# Substitutions in a nanobody against a CheX-like protein from Syntrophus

The site on this target, a chemotaxis phosphatase CheX-like domain-containing protein from Syntrophus, sets hydrophobic and charged surfaces side by side. Phenylalanines, methionines and a leucine form a nonpolar patch next to a helix bearing aspartate and glutamate. Covering nonpolar surface is generally favorable, but stripping water from a carboxylate is costly, and a binder that spans the site does both.

Target sequence: MMEAMGKLREMITTSTFEVYEKMFFIFLEPVERKDIAYDMSTEITFKGPVEGSMKMFLTDGLVSCMVQNMLSISDEEVSDSMREDCAREATNMVCGNLLRNYDSSNVFSLSIPTCQKNNQGDLMPACSEPQADLWQAVFDSDGETLGVLLQMQRS

Starting nanobody (VHH, 120 residues): QVQLVESGGGMVQPGGSLRLSCAASGFTVSDYFMSWVRRAPGKGPEWVSYISPSLPTSIYADSVKGRFTISRDNAKNTLYLQMNSLKPEDTALYYCARAARSKGEPRLYWGQGTQVTVSS

Every structure here is computed, and each effect on binding is a call made from the modelled interface rather than a measurement. Residues are numbered sequentially along each chain, not by an antibody scheme.

In the starting design, the nanobody's CDR2 loop lies along the target helix carrying Asp85 and Glu89, while CDR3 covers target Phe25, Asn69, Met70 and Ser72. Phe33 of CDR1 and Trp47 of the framework also meet the target.

## Step 1: A100I

Binder Ala100, in CDR3, only grazes target Phe25. By the model's reckoning, the A100I variant is a much stronger binder than the starting design, and it becomes the running best.

Ile100 is also at the margin of Phe25, so direct contact does little to explain the gain. However, binder Pro106 now rests against that ring. The β-branched isoleucine may restrict CDR3 to a shape that fits better around it.

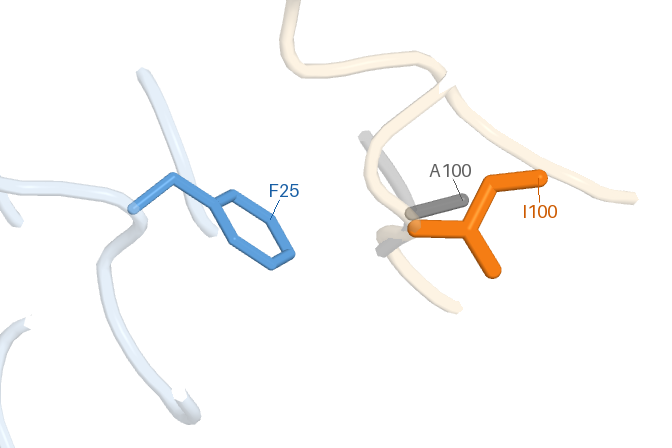
A100I is shown with the old side chain in gray, the new one in orange and target Phe25 in blue. These views use one predicted model apiece and draw its polar contacts as dashes; the text follows the consensus of the predictions, so the two can differ.

## Step 2: A99H

Binder Ala99, also in CDR3, sits against target Phe25 and Met70. The A99H change is predicted to hurt binding severely, and alanine stays.

The variant cannot be placed reliably on the target, so its contacts are unknown. An imidazole ring is probably too large for the space that the methyl group occupies.

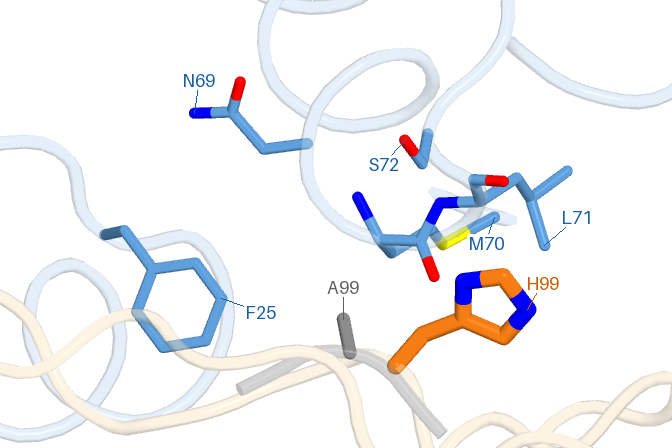
The A99H variant is laid onto the earlier design's pose, with target Phe25, Asn69, Met70, Leu71 and Ser72.

## Step 3: A99N

Asparagine is a smaller replacement than histidine for binder Ala99, beside target Phe25 and Met70. In the model, A99N tends to worsen binding greatly, and it is not kept.

Again no dependable binding arrangement emerges. Asparagine is still larger than alanine, so crowding is plausible, and burying an amide among nonpolar groups may add to the cost.

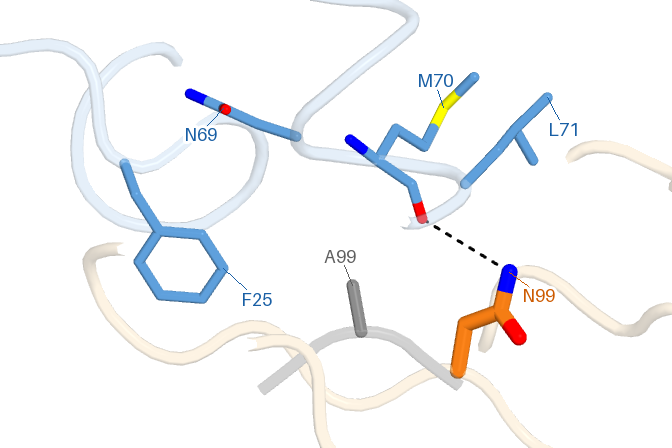
A99N is shown with target Phe25, Asn69, Met70 and Leu71.

## Step 4: R101L

In the running best, Arg101 of the binder's CDR3 lies across target Phe25 and Phe27. Under R101L, predicted binding to the target is better, and the substitution is carried forward with A100I.

Leu101 keeps the contact with Phe25 but gives up Phe27. The benefit may come from covering aromatic surface with a compact nonpolar group, which has less flexibility to lose and no charge to desolvate.

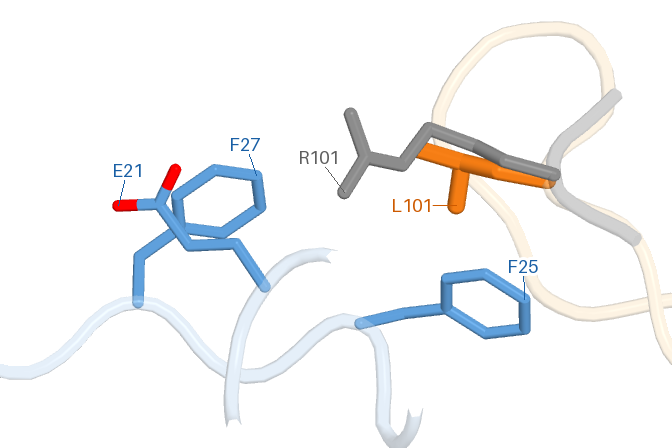
R101L is shown with target Glu21, Phe25 and Phe27.

## Step 5: P56G

Binder Pro56, in CDR2, makes no consistent contact with the target. Should P56G be adopted, the target is expected to be held more tightly. The running best becomes P56G/A100I/R101L.

Gly56 merely brushes target Glu89, but nearby binder Ser52 switches its hydrogen bond from target Asp85 to Glu89. Glycine permits backbone angles that proline forbids, and this freedom may let CDR2 settle more favorably on the acidic helix.

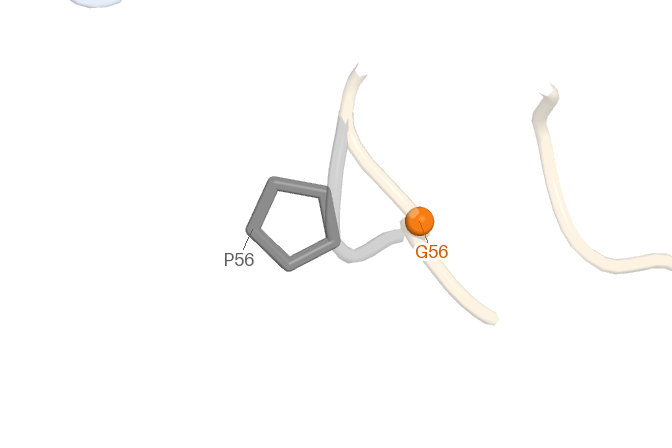
P56G is shown with no target residue near enough to be drawn.

## Step 6: Y50F

Binder Tyr50, in CDR2, lies against target Leu71 and Asp85 and forms a hydrogen bond to the aspartate. Modelled binding to the target under Y50F is greatly impaired, so tyrosine is retained.

Phe50 preserves the packing but cannot make the hydrogen bond. Because the side chains differ only by a hydroxyl, that bond is the likely cause: the ring still shields Asp85 from water while offering it no polar partner.

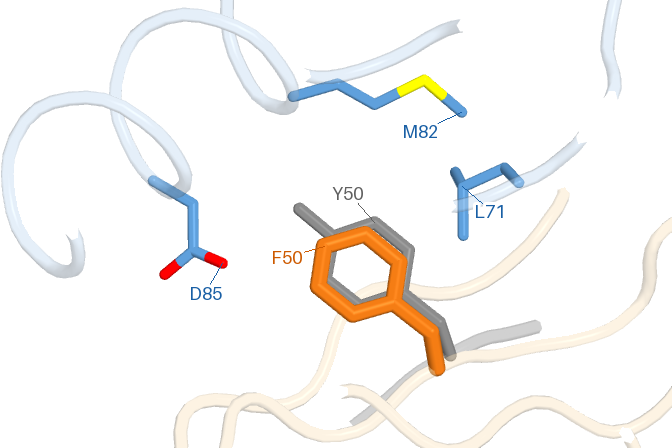
Y50F is shown with target Leu71, Met82 and Asp85.

## Step 7: T57S

Binder Thr57, in CDR2, both leans on target Asp85 and hydrogen-bonds to it. By the model's reckoning, the T57S variant is about as good a binder as the running best, which keeps threonine.

Ser57 maintains the hydrogen bond without the packing, and binder Ile59 comes into contact with Asp85. The hydroxyl appears to be the useful part of this residue, while the methyl group seems dispensable.

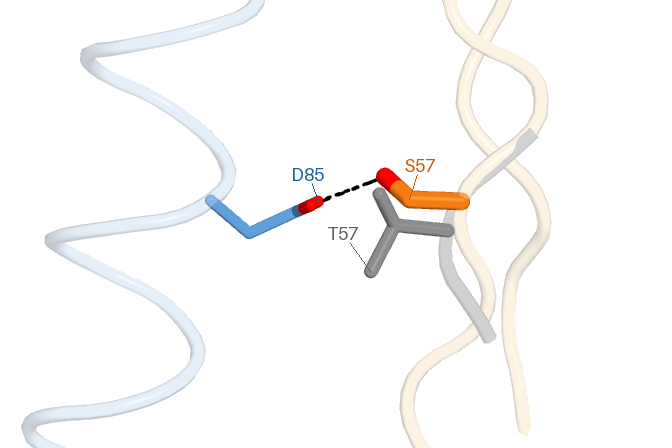
T57S is shown with target Asp85.

## Step 8: P106V

Binder Pro106, in CDR3, contacts target Phe25 and Asn69. The P106V change hurts computed binding and is set aside.

Val106 reaches the same residues. Elsewhere, binder Tyr50 gains contact with target Met70 and binder Phe33 loses target Met23. These shifts do not clearly explain the result, although the proline ring may help to hold CDR3 in shape.

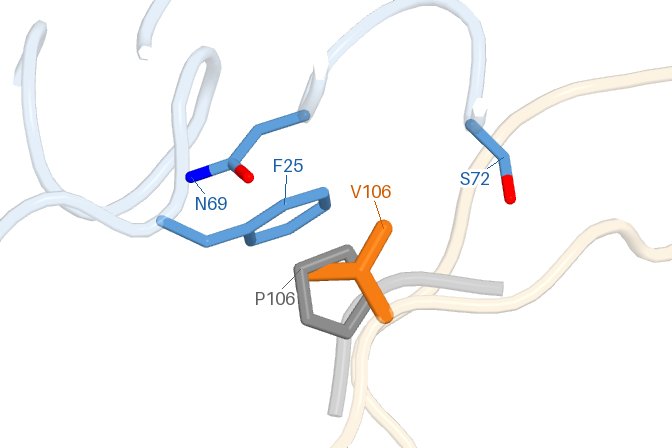
P106V is shown with target Phe25, Asn69 and Ser72.

## Step 9: I100L

Binder Ile100 has only glancing contact with target Phe25. Consider I100L, which tends to worsen binding in the model, leaving isoleucine in place.

Leu100 touches Phe25 just as lightly, and the binder even gains contacts, from Tyr50 to target Met70 and from Ile59 to target Asp85. The contacts therefore do not account for the loss. Since the two residues are isomers, the result suggests that branching near the backbone matters more here than hydrophobicity alone.

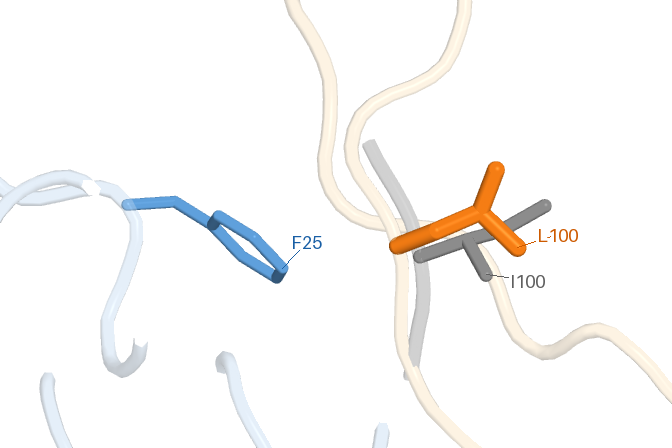
I100L is shown with target Phe25.

## Step 10: Y50P

Proline replaces binder Tyr50, removing both the ring that meets target Leu71 and the hydroxyl that bonds to target Asp85. Under Y50P, binding is predicted to be far worse, and the running best is unchanged.

The model finds no trustworthy placement for this variant. Besides removing the tyrosine's interactions, proline may distort the β-strand that leads into the CDR2 loop.

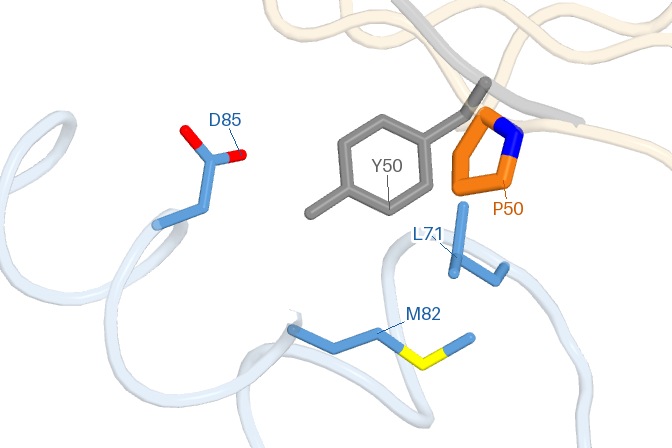
The Y50P variant is laid onto the earlier design's pose, with target Leu71, Met82 and Asp85.

## Step 11: S35I

Binder Ser35, in CDR1, is just within reach of target Leu71. Should S35I be adopted, the target is expected to be held more weakly, so serine remains.

Ile35 makes fuller contact with Leu71, an apparently suitable pairing that leaves the decline unexplained. The larger side chain may crowd neighboring binder residues.

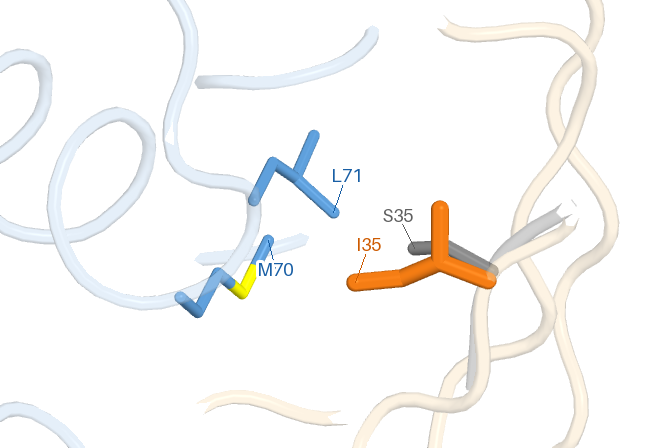
S35I is shown with target Met70 and Leu71.

## Step 12: A99L

Leucine adds purely nonpolar bulk at binder Ala99, whose methyl group meets target Phe25 and Met70. Computed binding under A99L is severely impaired, and the substitution is dropped.

Leu99 keeps Phe25 but contacts target Asn69 in place of Met70. Binder Phe33 loses target Met23 and binder Pro106 loses Asn69, while binder Tyr32 and Tyr50 pick up target Lys22 and Met70, respectively. This rearrangement, together with the histidine and asparagine results, points to a size limit at position 99 regardless of polarity.

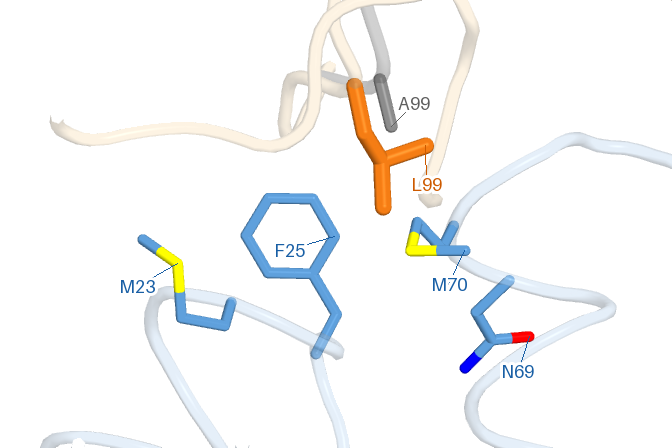
A99L is shown with target Met23, Phe25, Asn69 and Met70.

## Step 13: S52R

Binder Ser52, in CDR2, sits close against target Glu89 and hydrogen-bonds to it. By the model's reckoning, the S52R variant is a much weaker binder than the running best, and it is not kept.

Its position on the target is too uncertain to assign contacts. Arginine complements the helix in charge, but it probably cannot fit where serine approaches so closely.

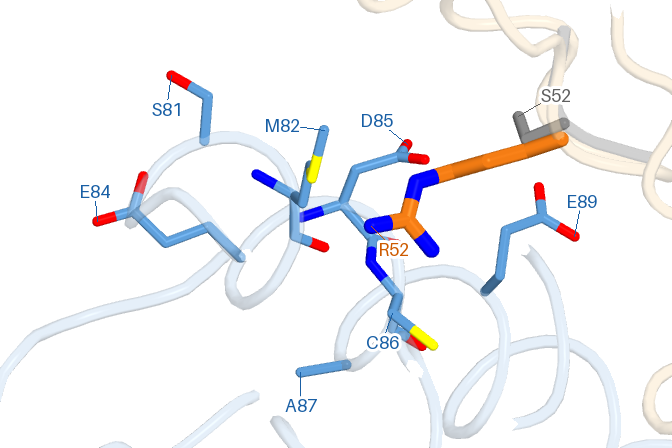
The S52R variant is laid onto the earlier design's pose, with target residues including Glu84, Asp85, Cys86 and Glu89.

## Step 14: F33I

Binder Phe33, in CDR1, nestles among target Met23, Phe24, Met70 and Glu89. The F33I change is predicted to hurt binding greatly, so phenylalanine stays.

No reliable complex is obtained for the variant. A flat aromatic ring suits methionine and phenylalanine neighbors, and the shorter, branched isoleucine probably cannot span the same surface.

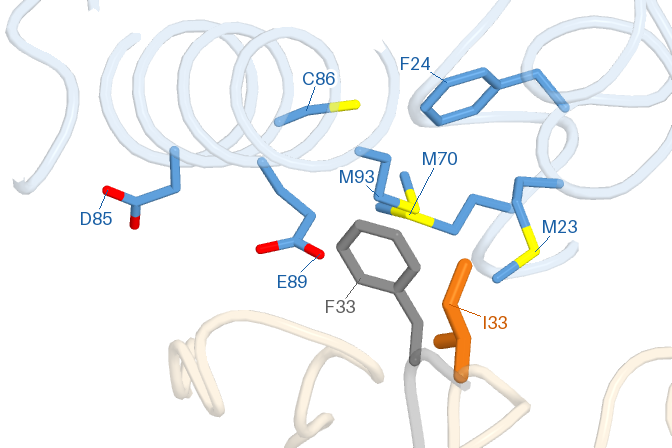
F33I is shown with target residues including Met23, Phe24, Met70, Glu89 and Met93.

## Step 15: L101F

Binder Leu101 rests on target Phe25. Consider L101F, which tends to leave predicted binding about where it is. The running best keeps leucine.

Phe101 reaches target Phe27 as well as Phe25, as arginine does at this position. Neither outperforms leucine, which suggests that nonpolar cover for Phe25 is sufficient and that reaching Phe27 adds little.

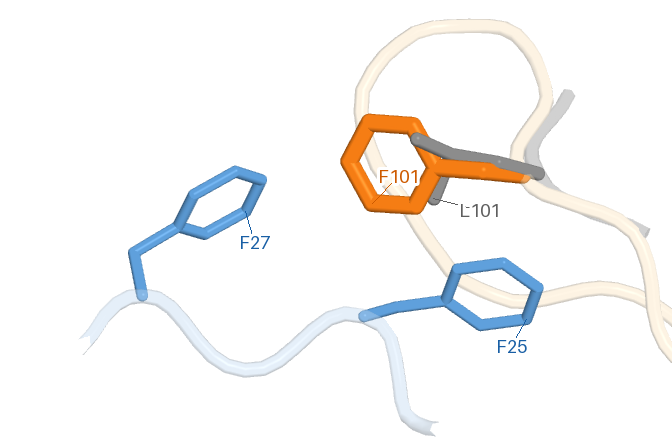
L101F is shown with target Phe25 and Phe27.

## P56G/A100I/R101L

The best design overall carries P56G/A100I/R101L. It is predicted to bind far better than the starting design, and its interface is modelled with confidence.

Final sequence: QVQLVESGGGMVQPGGSLRLSCAASGFTVSDYFMSWVRRAPGKGPEWVSYISPSLGTSIYADSVKGRFTISRDNAKNTLYLQMNSLKPEDTALYYCARAILSKGEPRLYWGQGTQVTVSS

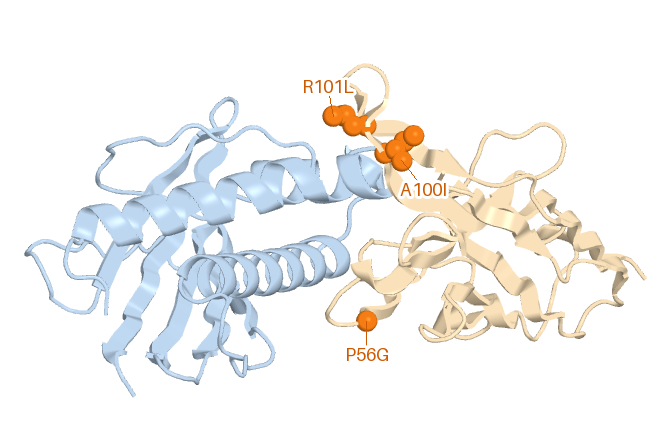
The whole final complex is shown with the target in pale blue, the binder in pale orange and the side chains changed by P56G/A100I/R101L as orange spheres.

## What the target asks of a binder

On the nonpolar patch, the predictions favor side chains matched to the available space. Binder position 33 suits an aromatic ring against target Met23, Phe24 and Met70, and position 99 suits alanine over every larger residue tried. Around target Phe25, the preferred binder residues are leucine or phenylalanine at 101, isoleucine at 100 and proline at 106, the latter two perhaps for their effect on loop shape.

On the acidic helix, the predictions favor neutral hydrogen-bond donors: binder Tyr50 and threonine or serine at 57 for target Asp85, and a compact binder Ser52 for target Glu89, with glycine nearby at 56. Binder Trp47, Pro53, Ser54, Leu55, Ile59 and Leu108 complete the modelled interface, but no step tests them.

The predictions argue against added bulk at binder positions 35, 52 and 99, against losing the hydroxyl at 50, and against replacing the ring at 33 with a branched aliphatic group. At this site, neither an extra contact nor a complementary charge is by itself enough to improve predicted binding.